# Editing a nanobody against a Bacillus DUF4046 protein

The binder covered a surface of the Bacillus DUF4046 domain-containing protein formed by the target's N-terminal stretch, a proline-containing loop and the neighboring helices. All structures and binding effects described here were computed, not measured.

Target sequence: MQIKAITIEEIYQEILDGKRIRFPPNTWKLDKNNEMAKRVTRYLVTNILNWNEEEIKQNWNNALIAKYRLRGVLKHKYENSPYGMINDLYPNRFKEWEFKMTPLNFWTKKKPYNY

Starting nanobody: QVQLVESGGGLVQPGGSLRLSCAASGSDFSDSNYGWYRQAPGKQRELVAHIASNGFTNYADSVKGRFTISRDNAKNTVYLQMNSLKPEDTAVYYCNEGVYEFRRGTVFFVPNEDSWGQGTQVTVSS

Computed backbone of the complex, before any changes:
């Protein structure tokens, strides 16, 4: 008693292609352990962008994430933190200060002293 | 408790069209998700299409391109426009309220088994 199952990556690709406007309701609210969020983030970084670590540090920011239709993920799962989003996918791969600074990101983060 | 009343069925020739309606009451329609199902004689009930509160839709492969699900929040009504009808579309059609479940990156629509209505018969025959 079920329709053909569809993966979150398939839905995301259709959104990028303009064939679909949005994810199912509550996708991010119901996303246990950020499984769906990490899947679409990995898909963007590896399948769409195919970026290495230096490209990620130079270009991964709020504007890029919005351009690629993942503003909802960023807002609902990562408190509008691009660093939080990529660090969840690649734990301990990057330090937050290694990313190209923007005025917004600069003022919204606190670092331990001596840093 | 949601109450669902299906209508719009009938007898139609192959290649014809019908529009089914599902009037909903007893729930917050604008925040709810709905599906159309069908059951042919001797067959299990199958999901045909579903529409979410935010407009997300999906279809069974057998009806994709021929059927269109829609909703009118002002009338608390879900529609199924059925075009290019075939004899294999003959069934009792039901609507139901449901929720989305996510498992291993896959999206499923799950019906409320307590809210099935009487259905509406669609017969496609020459």

Residues are numbered sequentially along each chain, without an antibody numbering scheme. In the starting model, the binder's CDR2 lay against target residues Arg20 to Pro25, its CDR3 ran along Ala5 to Ile8 and reached the helices, and its framework met Met1 and Ile3. Each design was compared with the parent, the best design up to that point.

## 1. S53I and G105S

The S53I/G105S variant was predicted to lose much of its affinity, and no reliable complex emerged. In CDR2, Ser53 had only grazed target Pro25. In CDR3, Gly105 had made backbone hydrogen bonds to target Ile8 and Glu35. Such a close approach may leave no room for a side chain, although either edit could have been responsible.

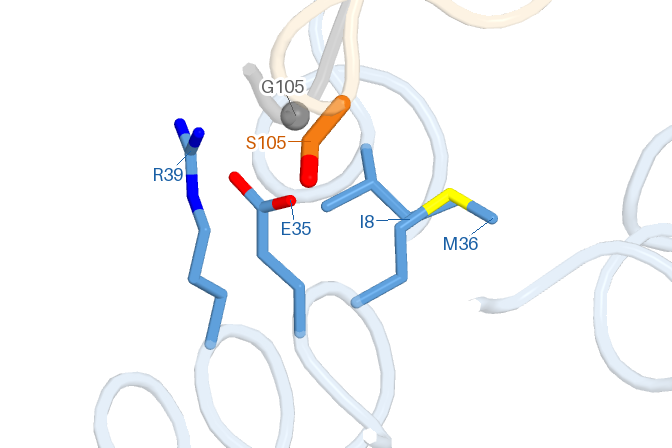
G105S near target Ile8, Glu35, Met36 and Arg39, with the old side chain gray, the new one orange and target residues blue. Dashes in these pictures mark polar contacts in a single prediction; the text goes by what most predictions agree on, which may be fewer bonds.

## 2. N54D and R104N

This variant showed sharply reduced predicted binding, with no dependable pose. Binder Asn54 had packed on target Arg22 and Pro25 and hydrogen-bonded to the Phe23 backbone, while Arg104 had bonded through its backbone to target Arg39. Aspartate lacks asparagine's side-chain hydrogen-bond donor, which may have mattered beside Phe23.

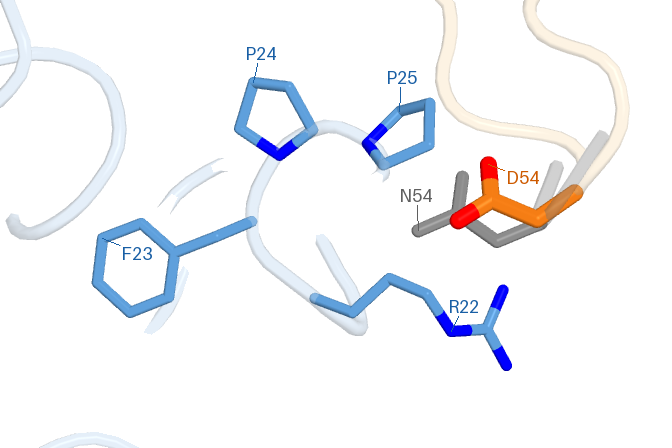
N54D beside target Arg22, Phe23, Pro24 and Pro25.

## 3. F102L and G105S

The computed binding outlook for F102L/G105S was strongly negative, and its placement was uncertain. Phe102 in CDR3 had rested against target Pro24, Thr27, Leu30 and Met36, a largely nonpolar patch that leucine might fill less fully. G105S had now appeared in two poor designs, suggesting a need for glycine without proving it.

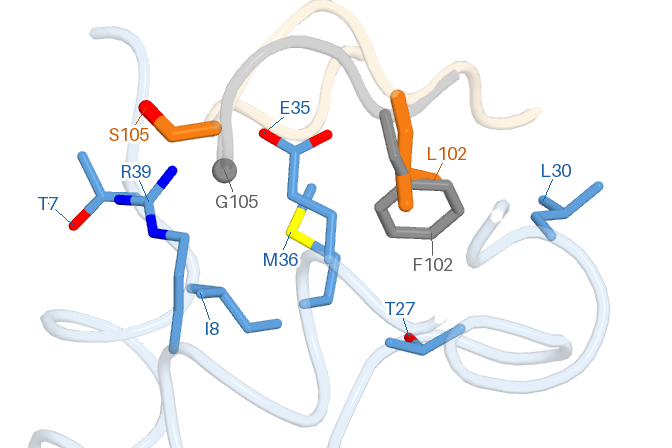
G105S and F102L near target Ile8, Thr27, Leu30, Glu35 and Met36.

## 4. F56Y and T106Y

The F56Y/T106Y variant was expected to keep roughly the parent's affinity. In CDR2, Tyr56 retained phenylalanine's packing on target Ile11, Arg20 and Pro24 and added Phe23. In CDR3, Tyr106 reached beyond target Ala5 to Ile6 and Thr7. Target Pro24 gained contact with binder Tyr100 but lost Val107. The larger side chains seemed tolerated but brought no clear benefit, so the parent stayed.

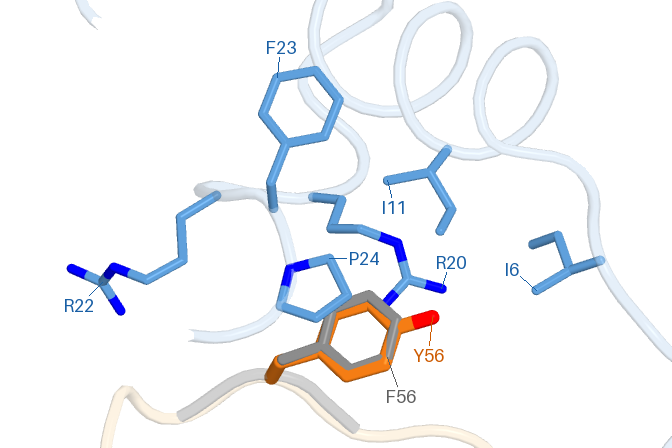
F56Y among target Ile11, Arg20, Phe23 and Pro24.

## 5. F102Q and R104N

This variant showed improved predicted binding and became the parent. Gln102 gave up the ring's packing on target Pro24 and Thr27, kept Leu30 and Met36, and hydrogen-bonded to the Thr27 backbone. Asn104 lost the backbone bond to target Arg39 and only brushed that residue and Glu35, while binder Thr106 gained packing on Ile6 and Thr7.

The new hydrogen bond may have helped, as may removing a positive charge near Arg39. Since R104N was tolerated here, N54D became the likelier cause of the loss in design 2.

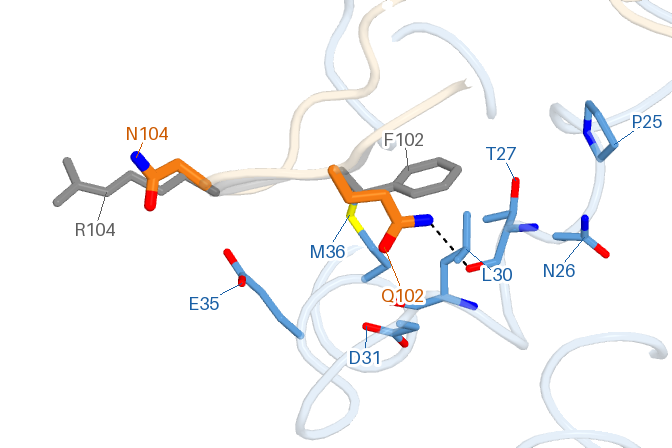
F102Q and R104N near target Thr27, Leu30, Glu35 and Met36.

## 6. N58G, Q102F and P111K

The predicted outlook for this combination was strongly negative. Phe102 recovered its original packing in place of the Thr27 hydrogen bond. Binder Asn104 gained a backbone bond to target Arg39, and Thr106 lost target Thr7. Position 58 in CDR2 barely met the target as either residue, and position 111 in CDR3 made no steady contact. These shifts hardly explained so large a loss, though glycine may have loosened CDR2.

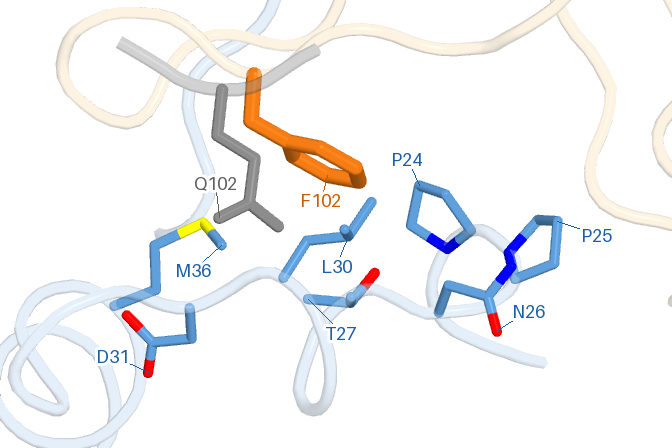
Q102F against target Pro24, Thr27, Leu30 and Met36.

## 7. N33F and V107L

The N33F/V107L variant was predicted to lose substantial affinity and had no trustworthy pose. Val107 in CDR3 had paired its backbone with target Ile6 and packed on Ile11 and Pro24. Asn33 in CDR1 had just skimmed target Pro25. Both replacements added bulk, but their effects could not be separated.

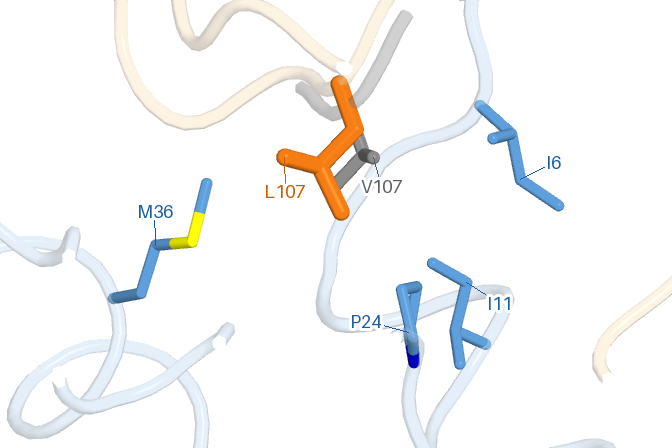
V107L near target Ile6, Ile11, Pro24 and Met36.

## 8. N58D and F109L

This variant showed far weaker modelled binding, without a settled pose. Binder Asn58 had lightly touched target Ile6 and Arg20, and Phe109 in CDR3 had grazed Gln2. Such faint contacts did not account for the result, so these residues may instead have supported the binder's loops.

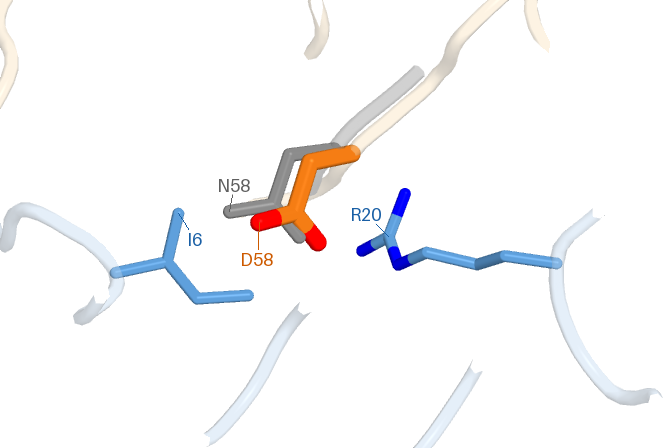
N58D near target Ile6 and Arg20, overlaid on the parent's pose.

## 9. Q102Y, T106V and F108Y

The computed outlook for these CDR3 edits was negative. Tyr102 packed on target Pro24, Thr27, Leu30 and Met36 and hydrogen-bonded to Thr27 and the Pro25 backbone. Tyr108 settled on target Ala5, and binder Asn104 regained its backbone bond to Arg39.

However, Val106 lost target Ile6 and Thr7, binder Gly105 lost its bond to Glu35, and binder Lys64 came close to the like-charged target Lys4. These costs may have outweighed the gains.

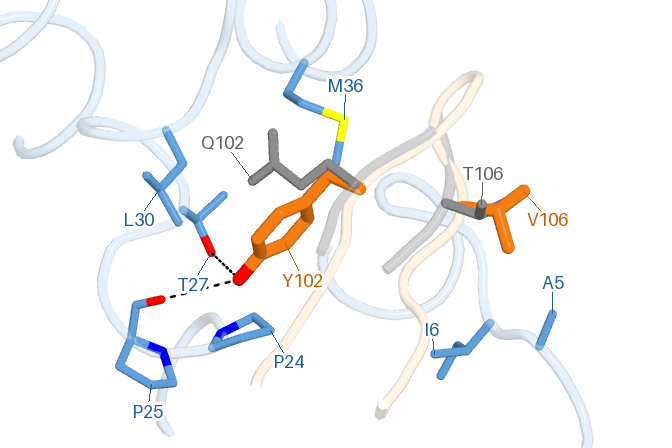
Q102Y and T106V near target Ala5, Ile6, Pro24, Pro25 and Thr27.

## 10. Y34F and V107L

The Y34F/V107L variant was expected to lose much of its affinity, and no convincing complex formed. Tyr34 in CDR1 had no steady target contact, so any role for its hydroxyl was probably within the binder. Leu107 again replaced the valine facing target Ile11 and Pro24, and again its own effect was unresolved.

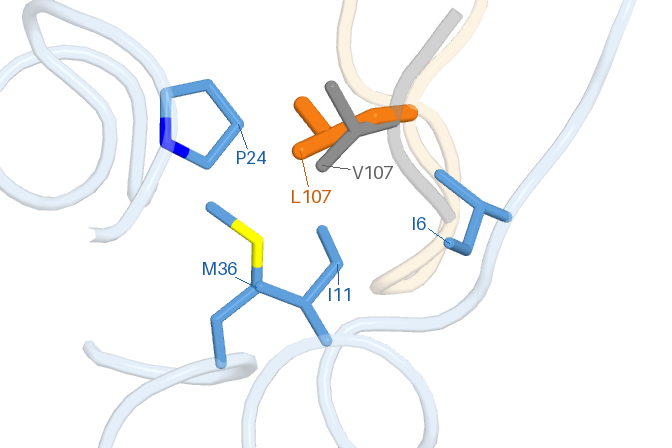
V107L beside target Ile6, Ile11, Pro24 and Met36.

## 11. A52G and V107L

This variant showed reduced predicted binding. Losing the methyl group at position 52 in CDR2 left only a faint touch on target Pro25. Leu107 kept the backbone bond to Ile6 and the Pro24 contact, but packed on Ile6 instead of Ile11. Binder Thr106 lost target Ile6 and Thr7, while Asn104 bonded to Arg39. Leucine could evidently fit, though perhaps less snugly in this parent.

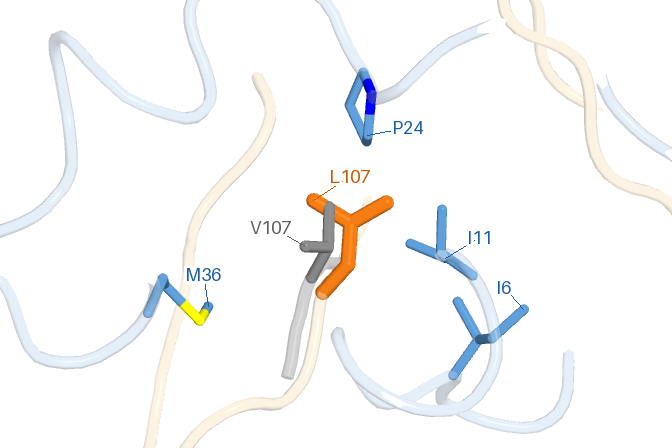
V107L among target Ile6, Ile11, Pro24 and Met36.

## 12. S53A, G55D and F109R

The predicted outlook here was strongly negative, with no reliable pose. Binder Ser53 and Phe109 had scarcely touched target Pro25 and Gln2, respectively, and Gly55 had no steady contact. Direct contacts therefore explained little. Gly55 sat between the interface residues Asn54 and Phe56, where its flexibility may have let CDR2 turn.

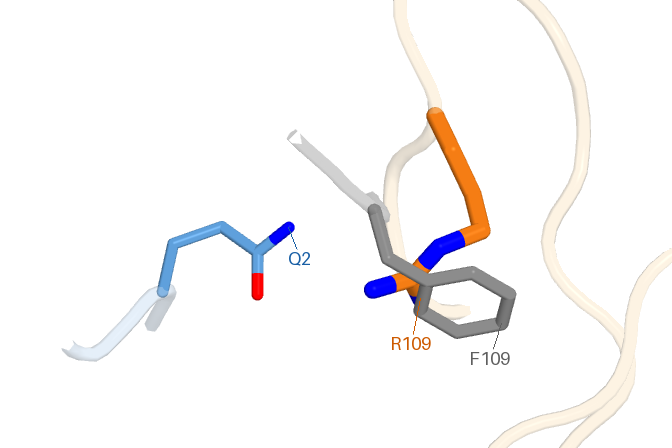
F109R near target Gln2, overlaid on the parent's pose.

## 13. G55A and G105L

The G55A/G105L variant was predicted to suffer a large loss of affinity and could not be placed with confidence. Both edits put side chains on binder glycines, one in CDR2 and one bonded to target Ile8 and Glu35. Every replacement of either glycine had fared badly, consistent with tight geometry, though none was tested alone.

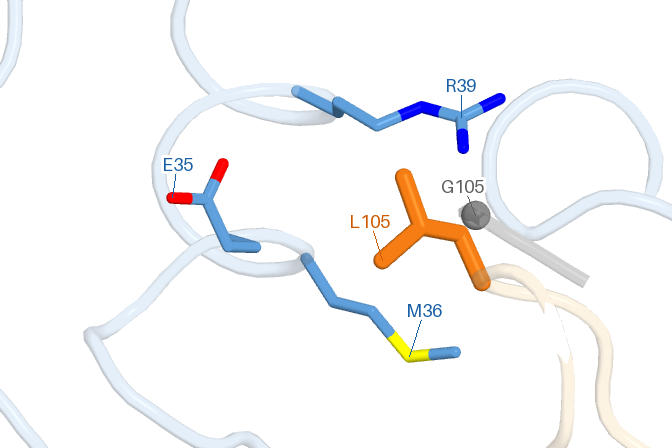
G105L near target Glu35, Met36 and Arg39.

## 14. Q102F, V107L and P111K

This variant showed improved predicted binding and became the parent. Phe102 gave up the Thr27 hydrogen bond and the Leu30 contact but packed on target Ile8, Ile11, Pro24, Thr27 and Met36. Leu107 kept its backbone bond and packed on Ile6, Ile11 and Pro24. Binder Tyr100 also reached Pro24, while Lys111 made no steady contact. Binder Gly105 lost its bond to Glu35, and Thr106 lost Ile6 and Thr7.

Phe102 and Leu107 may have formed a hydrophobic cluster around target Ile11 and Pro24. That would fit leucine's poorer results alongside Gln102. Design 6 shared Q102F and P111K, so its contrasting outcome pointed to Leu107 helping, Gly58 hurting, or both.

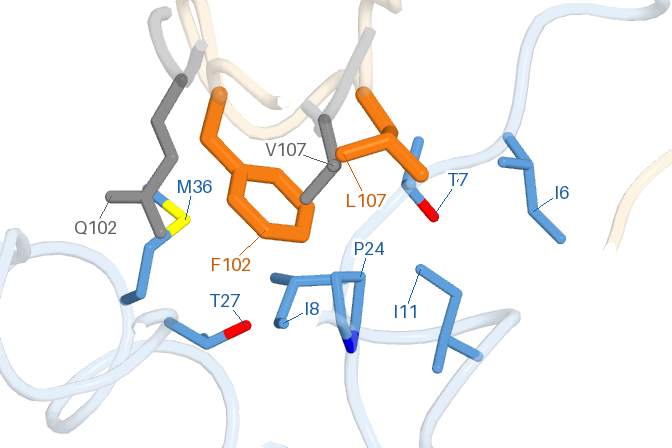
Q102F and V107L among target Ile6, Ile8, Ile11, Pro24, Thr27 and Met36.

## 15. Y59D, Y100R and N104Q

The computed outlook for this trio was strongly negative, and the pose was uncertain. Tyr100 in CDR3 had packed on target Pro24 and Pro25, whose rings probably suit an aromatic partner better than a charged one. Binder Tyr59 had only skimmed Ile3 and Lys4, as Asn104 had Glu35 and Arg39. Y100R was a plausible cause, but was not isolated.

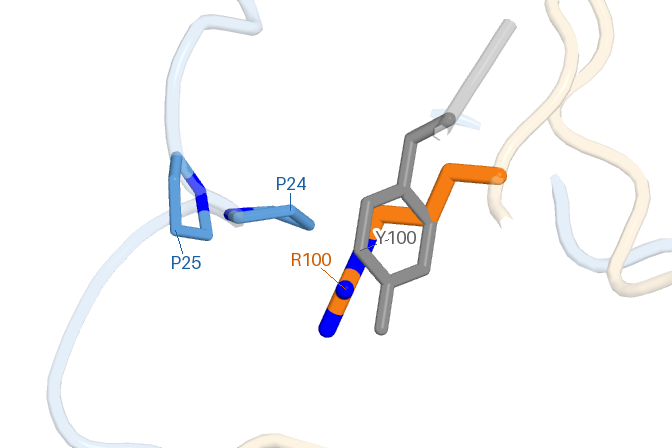
Y100R beside target Pro24 and Pro25.

## 16. A52G and R103I

The A52G/R103I variant was predicted to gain affinity and became the parent. Gly52 eased away from target Pro25, while binder Phe56 gained packing on Phe23. Position 103 in CDR3 had no steady contact before or after. CDR2 may have settled differently, or shedding a positive charge may have suited this arginine-rich surface. A52G had also appeared in the weaker design 11, so its own contribution remained unclear.

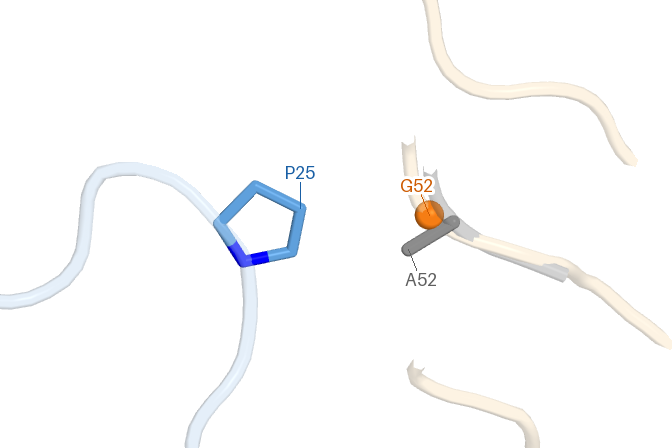
A52G next to target Pro25.

## 17. N54R and F56T

This variant showed greatly reduced predicted binding and no dependable pose. Arginine replaced the binder asparagine that had bonded to target Arg22 and Phe23, possibly bringing like charges together. Threonine probably could not cover target Ile11, Arg20, Phe23 and Pro24 as the Phe56 ring had.

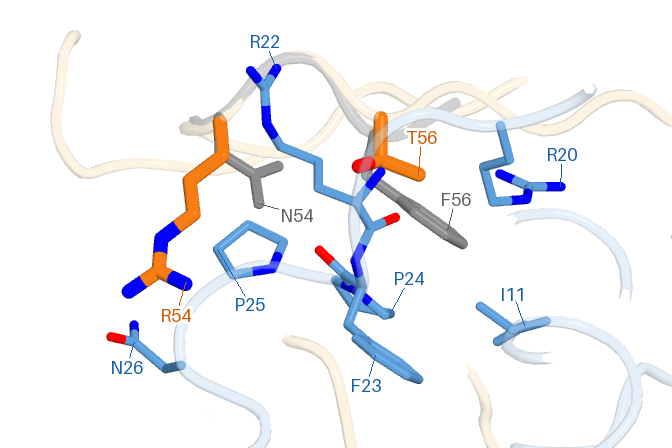
F56T and N54R near target Ile11, Arg20, Arg22, Phe23 and Pro24, overlaid on the parent's pose.

## What the predictions favor

Design 16 was the best overall, with a confidently modelled interface and far better predicted binding than the start. It carried A52G, R103I, R104N, V107L and P111K, with position 102 back to phenylalanine.

Final nanobody: QVQLVESGGGLVQPGGSLRLSCAASGSDFSDSNYGWYRQAPGKQRELVAHIGSNGFTNYADSVKGRFTISRDNAKNTVYLQMNSLKPEDTAVYYCNEGVYEFINGTLFFVKNEDSWGQGTQVTVSS

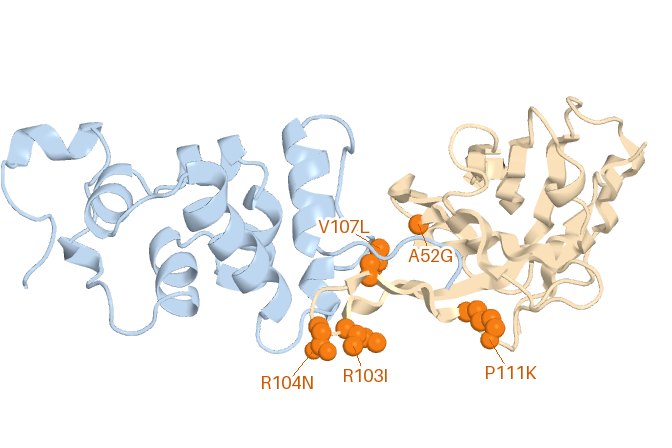
The final complex, with the target pale blue, the binder pale orange and side chains that differ from the start as orange spheres.

The predictions favored hydrophobic coverage of target Ile11, Pro24 and their neighbors by an aromatic residue at binder position 56 and the pairing of Phe102 with Leu107, with Tyr100 over Pro24 and Pro25. Backbone hydrogen bonds held binder Gly105 to target Ile8, Leu107 to Ile6, and Thr57 to Arg20. Binder Asn54 supplied a small neutral amide beside Arg22 and Phe23, and neutral residues at 103 and 104 accompanied gains.

Designs fared poorly when they replaced Gly55 or Gly105, put a charge at 54, or removed the ring at 56 or 100. Edits to the lightly contacting Ser53, Asn58 and Phe109 also appeared only in poor designs. Because edits always came in groups, these preferences applied most securely to the combinations modelled.